Nanobody substitutions against the bacterial calcium sensor EFh

The target was the calcium sensor EFh: MADLNEDEIDELREVFDHYDGDGNGVIDRDEFAKLMKTLAPDFSDDEIETGLEVLDENRNGVIEWDEFLKWWSGR

The starting binder was a 116-residue nanobody: QLQLVESGGGLVQAGGSLRLSCTASGSGLWMGWFRQGPGKEREFVAYIYKNVSDLYYADSVKGRFTISRDNAKNTLYLQMNSLKSEDTAVYYCAALFVDEFVERVWGKGTRVTVSS

Here is the predicted structure of the unmutated complex.
């Protein structure tokens, strides 16, 4: 099931990278909140926090691009 | 410079219908509708992603409003049925453009007044 094409993934990556301050492919919890307010204007603060808890699979306080893309594609 | 132009607002009796249009000068990652009623904060109504058929609606409009998009014309529509006085607001088109900047852009708004 292909929900996103290459152009859509590139645009999503650009938004992710906009919030990735040091360009290392991860964003912290505050950056994730800003990213979500930009990408999904219907999300509440509680929903954003819930998403962060699900996405931070290795519990290191950051969200990796691959984790975000997988979660975004399946939502 | 990317711009959004809304049209289709007006005065309508409760129970009636209106269709809003928003023409964009470019394609956004998402496009949507927000509204601001008298004395209220601007609130989300509906939005749609560019190349995904995922449609998102505020609970207050589900079943009554339908968002759609004509990508060939860069035009977003909001079909509003079964209008209620609570739907009275200025309706704004909004889009997220991903270009040199990541930027949310707003239209000037179109007024919808629902009379009883």
């Amino acid at each position: 099931m292909a929900d996103l094409n290459e152009d859509e993934i590139d645009e999503l990556r650009e938004v992710f990278d906009h919030y990735d301050g040091d360009g290392n492919g991860v964003i912290d919890r505050d950056e994730f909140a800003k990213l979500m307010k930009t990408l999904a204007p219907d999300f509440s603060d509680d929903e954003i926090e819930t998403g962060l808890e699900v996405l931070d699979e290795n519990r290191n306080g950051v969200i990796e691009w691959d984790e975000f893309l997988k979660w975004w594609s399946g939502r | 410079q990317l711009q959004l132009v809304e049209s289709g607002g007006g005065l309508v009796q409760a129970g009636g219908s209106l269709r809003l249009s928003c023409t964009a000068s470019g394609s956004g990652l998402w496009m949507g509708w927000f509204r601001q009623g008298p004395g209220k904060e601007r609130e989300f109504v509906a939005y749609i992603y560019k190349n995904v058929s995922d449609l998102y609606y505020a609970d207050s409009v589900k079943g009554r409003f339908t968002i759609s998009r004509d990508n060939a014309k860069n035009t977003l529509y909001l079909q509003m049925n079964s209008l209620k006085s609570e739907d009275t607001a200025v309706y704004y088109c909004a889009a997220l453009f991903v270009d040199e900047f990541v930027e949310r852009v707003w239209g000037k708004g179109t007024r919808v007044t629902v009379s009883s």

The site comprised helical target residues, including Glu11, Val15, His18, Thr38, Leu39 and Trp72, and loop residues, notably Ala40 to Asp42 and Arg75. Numbering runs sequentially along each chain, without an antibody scheme, and all substitutions were in the binder. The structures and binding effects were predicted by a model, so experiments might show something different. Each trial was built on and compared with the reference, the best design so far.

Trial 1, p.Trp30Phe + p.Val102Thr, was expected to hurt binding. In the starting reference, Trp30 hydrogen-bonded to the target's Thr38 backbone and lay against its Leu39 and Pro41, while Val102 met target Val15 and His18. The variant could not be placed reliably, so blaming the missing indole or the more polar threonine remained a guess.

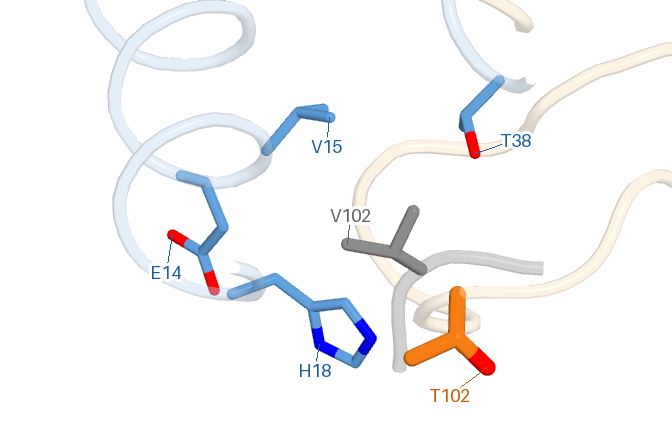
The p.Val102Thr substitution on the reference pose, with the old side chain gray, the new one orange, and target Glu14, Val15, His18 and Thr38 blue. In every panel, a dashed line is a polar contact in that particular model; the text follows the consensus of the predictions, so the two can differ.

Trial 2 made p.Asp54Val + p.Arg104Lys, and predicted affinity was far higher. Asp54 had lacked a steady partner, whereas Val54 rested against target Met1. Lys104 only grazed target Lys37, giving up arginine's backbone hydrogen bond, and binder Leu29 gained contact with target Leu39. Added hydrophobic packing may have helped, though neither substitution was tested alone. Both were carried into the new reference.

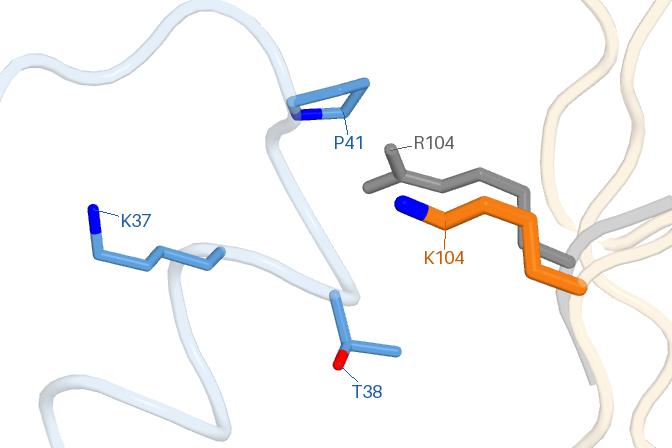
The p.Arg104Lys substitution beside target Lys37, Thr38 and Pro41.

In trial 3, p.Tyr49Trp + p.Lys104Ile greatly underperformed in silico. Tyr49 had hydrogen-bonded to the target's Leu39 backbone and leaned on its Trp72, while Lys104 had made little contact. Losing the tyrosine hydroxyl was a plausible cause, but no dependable complex emerged to show it.

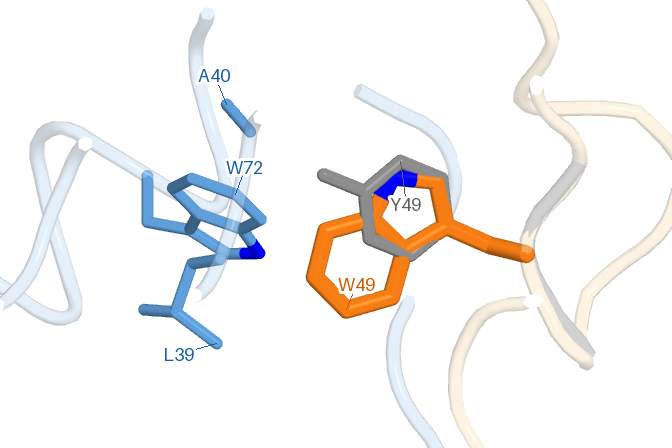
The p.Tyr49Trp substitution on the reference pose, near target Leu39, Ala40 and Trp72.

With p.Tyr47Phe + p.Val98Gln, trial 4 was expected to yield a much weaker binder. Tyr47 had covered target Ala40 to Asp42 and hydrogen-bonded to that aspartate, and Val98 had touched target Glu11, Glu14 and Val15. The new arrangement was uncertain, although phenylalanine cannot supply that hydrogen bond and glutamine is longer and more polar than valine.

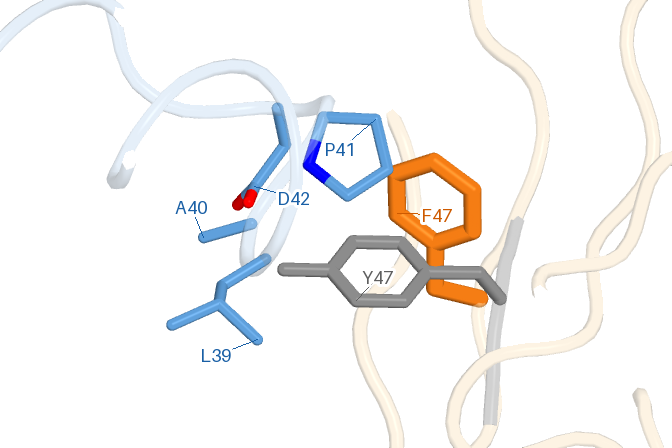
The p.Tyr47Phe substitution on the reference pose, along target Leu39 to Asp42.

Trial 5, p.Trp30Leu + p.Lys50Arg, was far less likely to bind, by the model. It replaced both the indole near target Thr38 and the lysine that formed a salt bridge with target Glu11. Arginine preserves the charge, casting suspicion on the lost tryptophan, but the variant's contacts were unresolved.

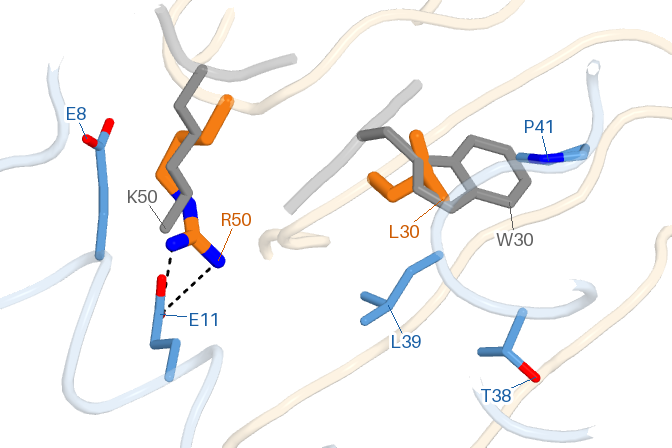
The p.Trp30Leu + p.Lys50Arg pair near target Glu11, Thr38, Leu39 and Pro41.

Trial 6, p.Val54Asp + p.Tyr56Arg, outperformed the reference in silico. The restored Asp54 exchanged packing against target Met1 for a salt bridge with target Arg75. Tyr56 had only brushed target Met1 and Asp42, whereas Arg56 formed a salt bridge with Asp42. Binder Val98 lost touch with target Glu14, but the matched charges probably outweighed the lost packing. This became the reference, with Lys104 retained.

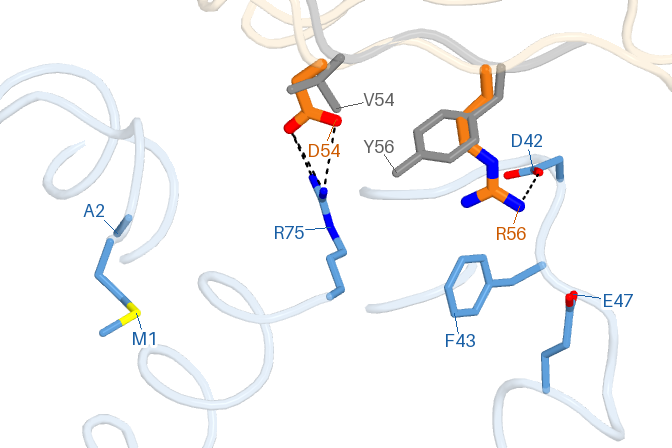
The p.Val54Asp + p.Tyr56Arg pair with target Met1, Asp42 and Arg75.

For trial 7, p.Trp30Val + p.Tyr47Asn, predicted affinity was far lower. Val30 scarcely reached target Leu39 and lost the hold on target Thr38 and Pro41. Asn47 still hydrogen-bonded to target Asp42 but no longer covered the loop, suggesting that this bond could not sustain the interface without the aromatic rings.

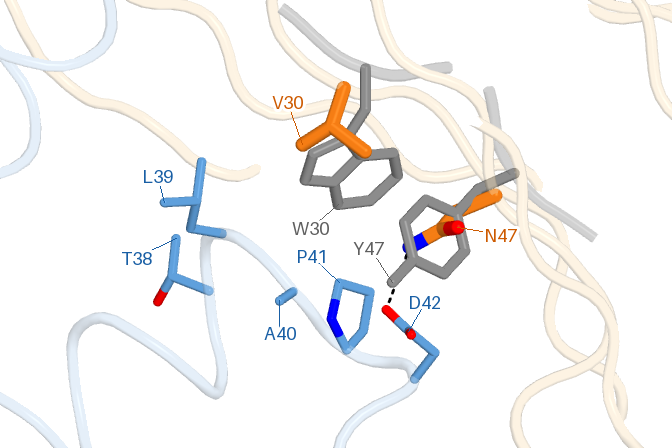
The p.Trp30Val + p.Tyr47Asn pair along target Thr38 to Asp42.

Trial 8 combined p.Leu29Phe + p.Tyr49Phe and was expected to hurt binding greatly. Phe29 kept leucine's partners, target Glu11 and Leu39. Phe49 stayed against target Trp72 but lost the hydrogen bond to the Leu39 backbone. The hydroxyl probably mattered, although extra bulk at binder position 29 could have contributed.

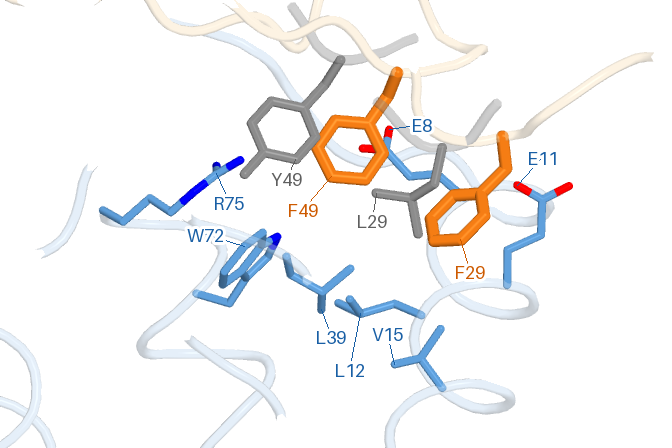
The p.Leu29Phe + p.Tyr49Phe pair among target Glu11, Leu39 and Trp72.

The trial 9 variant, p.Tyr49Trp + p.Asp54Asn, was expected to be a far weaker binder. Trp49 touched target Trp72 without bonding to the target backbone, and neutral Asn54 met target Met1 instead of pairing with target Arg75. Binder Leu29 and Trp30 also lost contact with target Leu39, suggesting a wider disturbance.

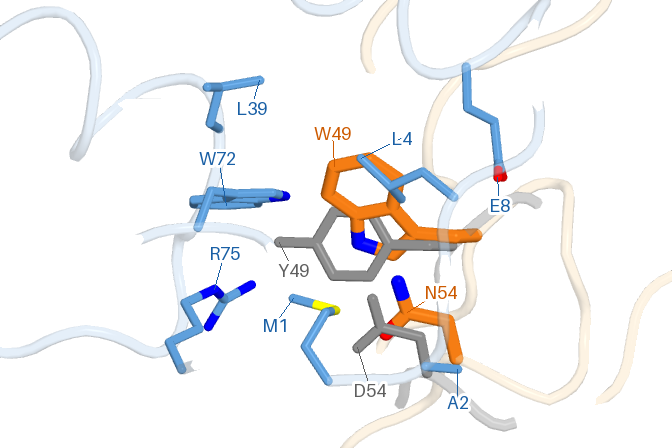
The p.Tyr49Trp + p.Asp54Asn pair near target Met1, Leu39, Trp72 and Arg75.

Trial 10, p.Lys50Asn + p.Leu96Tyr, underperformed in silico by a wide margin. It removed the charge paired with target Glu11 and put a large ring where leucine had met target Thr38. Either could have been costly, and no trustworthy placement was available to distinguish them.

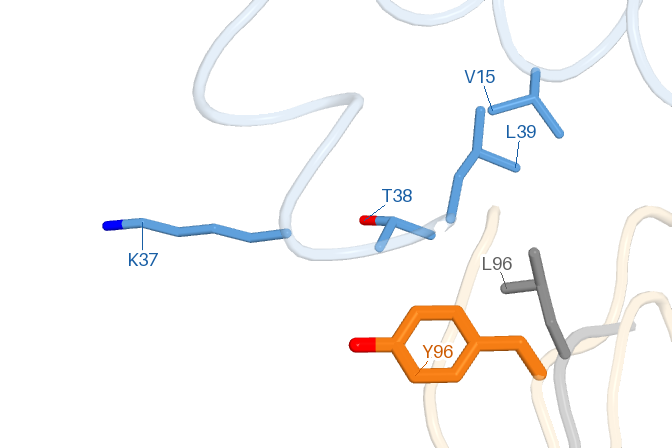
The p.Leu96Tyr substitution beside target Val15, Lys37, Thr38 and Leu39.

In trial 11, p.Val98Ala + p.Val102Ile left predicted affinity about the same. Ala98 kept contact with target Glu11 but lost target Val15, while Ile102 added target Glu14 to its existing partners, Val15 and His18. The patch may have tolerated modest size changes, or the effects may have cancelled. The reference stayed as it was.

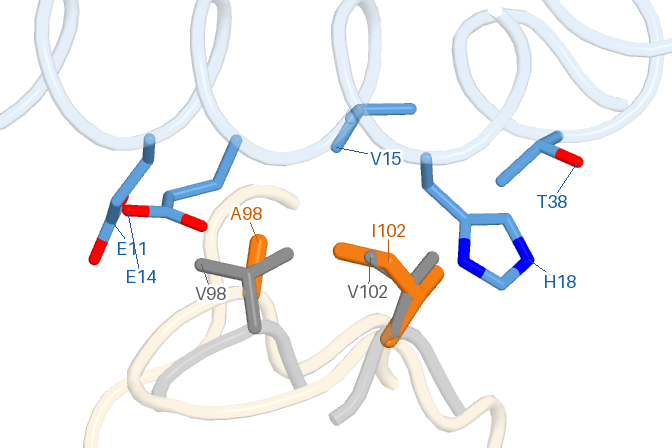
The p.Val98Ala + p.Val102Ile pair facing target Glu11, Glu14, Val15 and His18.

Trial 12 introduced p.Tyr47Arg + p.Tyr49Phe, which made the nanobody less likely to bind, by the model. Arg47 formed a salt bridge with target Asp42, but left target Ala40 and approached the target's positive Arg75. Phe49 again lacked the backbone hydrogen bond. Repulsion and these losses may have outweighed the new bridge.

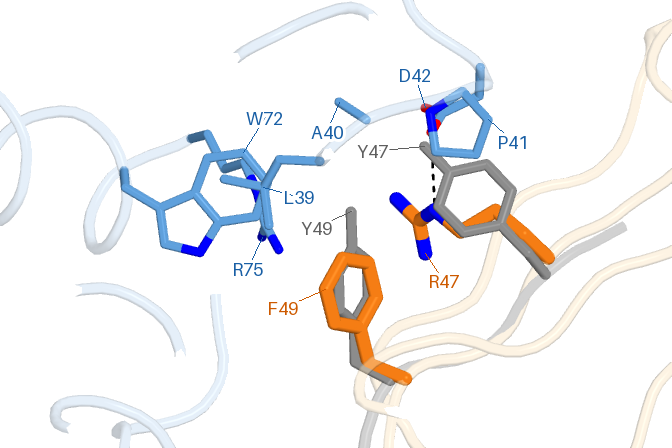
The p.Tyr47Arg + p.Tyr49Phe pair with target Leu39, Asp42, Trp72 and Arg75.

After p.Tyr49Trp + p.Ser53Arg in trial 13, predicted affinity was much lower. Trp49 lay against target Leu39 and Trp72 without tyrosine's hydrogen bond, and binder Leu29 slipped off Leu39. Neither serine nor arginine at position 53 had a steady target partner, which pointed toward position 49 without isolating it.

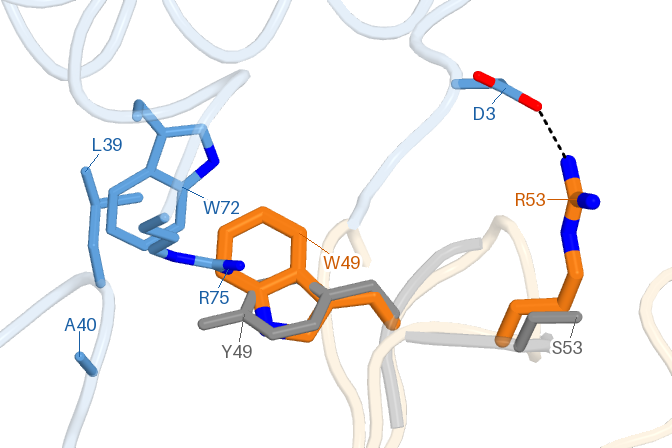
The p.Tyr49Trp + p.Ser53Arg pair near target Asp3, Leu39, Trp72 and Arg75.

Trial 14, p.Tyr47Phe + p.Tyr49Ile, was expected to hurt severely. It removed the hydroxyls that had bonded to the target's Asp42 and Leu39 backbone, along with the ring against its Trp72. Those losses offered a likely explanation, though the model could not settle on a binding arrangement.

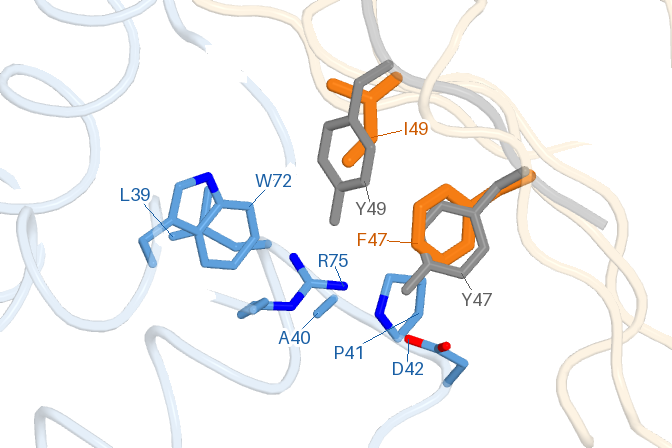
The p.Tyr47Phe + p.Tyr49Ile pair on the reference pose, near target Leu39, Asp42 and Trp72.

With p.Asn51Phe + p.Asp54Glu, trial 15 strongly underperformed in silico. Asn51 had hydrogen-bonded to target Asp3 and made a backbone hydrogen bond with target Glu8. Phe51 instead lay against the target's acidic Asp7, Glu8 and Glu11, and binder Leu29 lost its packing. Because Glu54 kept the bridge to target Arg75, the nonpolar ring in a polar setting seemed the likelier cause.

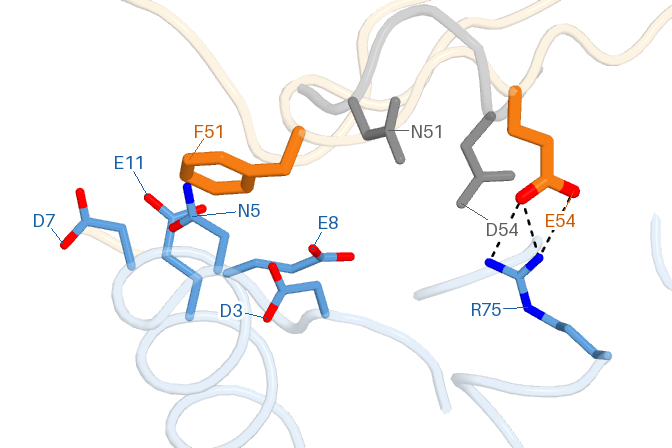
The p.Asn51Phe + p.Asp54Glu pair among target Asp3, Asp7, Glu8, Glu11 and Arg75.

Trial 16, p.Trp30Leu + p.Tyr47Leu, was much less likely to bind, by the model. Leu30 preserved packing with target Leu39 and Pro41 but could not bond to the target's Thr38 backbone. Leu47 reached only Pro41, losing target Ala40 and Asp42. Hydrophobic contact alone appeared insufficient here.

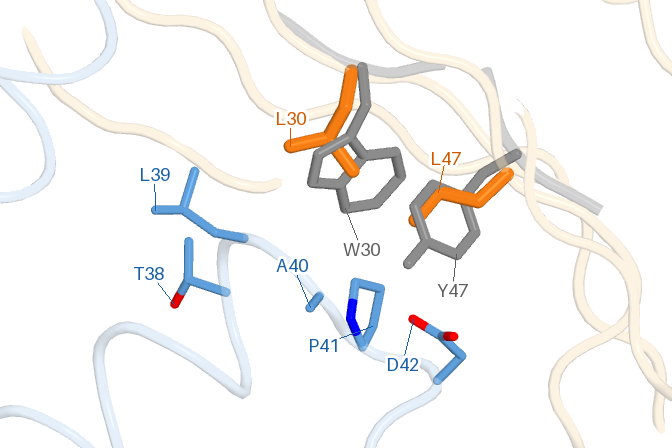
The p.Trp30Leu + p.Tyr47Leu pair along target Thr38 to Asp42.

Trial 17 made p.Trp30Thr + p.Lys50His, and predicted affinity was far lower. Threonine is probably too short to replace the indole across target Thr38, Leu39 and Pro41, and mostly neutral histidine is a poor charge partner for target Glu11. This remained inference, since the variant's position was uncertain.

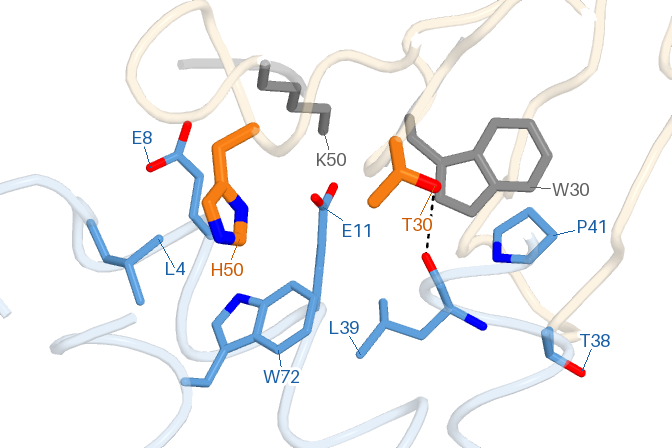
The p.Trp30Thr + p.Lys50His pair near target Glu11, Thr38, Leu39 and Pro41.

The best design overall was the reference from trial 6: QLQLVESGGGLVQAGGSLRLSCTASGSGLWMGWFRQGPGKEREFVAYIYKNVSDLRYADSVKGRFTISRDNAKNTLYLQMNSLKSEDTAVYYCAALFVDEFVEKVWGKGTRVTVSS

It differed from the start by p.Tyr56Arg + p.Arg104Lys, position 54 having returned to aspartate. It was expected to be a far stronger binder than the start, and its interface was modelled with moderate confidence.

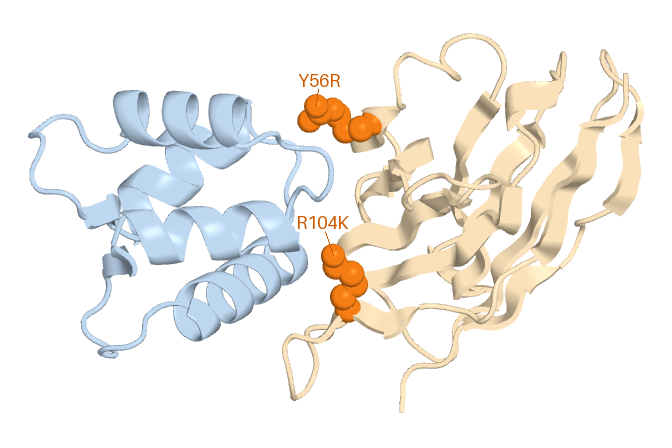
The final complex, with the target pale blue, the binder pale orange, and p.Tyr56Arg + p.Arg104Lys as orange spheres.

The predictions favored aromatic side chains that could both pack and hydrogen-bond along target Thr38 to Asp42: binder Trp30, Tyr47 and Tyr49, with the unvaried Phe34 and Phe44 adding packing. Around them, they favored complementary polar groups, with binder Lys50 facing target Glu11, binder Asp54 facing target Arg75, binder Arg56 facing target Asp42, and binder Asn51 near target Asp3 and Glu8. The binder's aliphatic Leu29, Leu96, Val98 and Val102 covered the helical surface, and the last two tolerated a modest joint change in size. The contacts did not explain any benefit from binder Lys104.

Because substitutions always came in pairs, each positional preference remained an inference. Within that limit, the predictions argued against shrinking the binder's Trp30, replacing its Tyr47 or Tyr49, neutralizing its Lys50, or placing bulky rings at its positions 29, 51 and 96.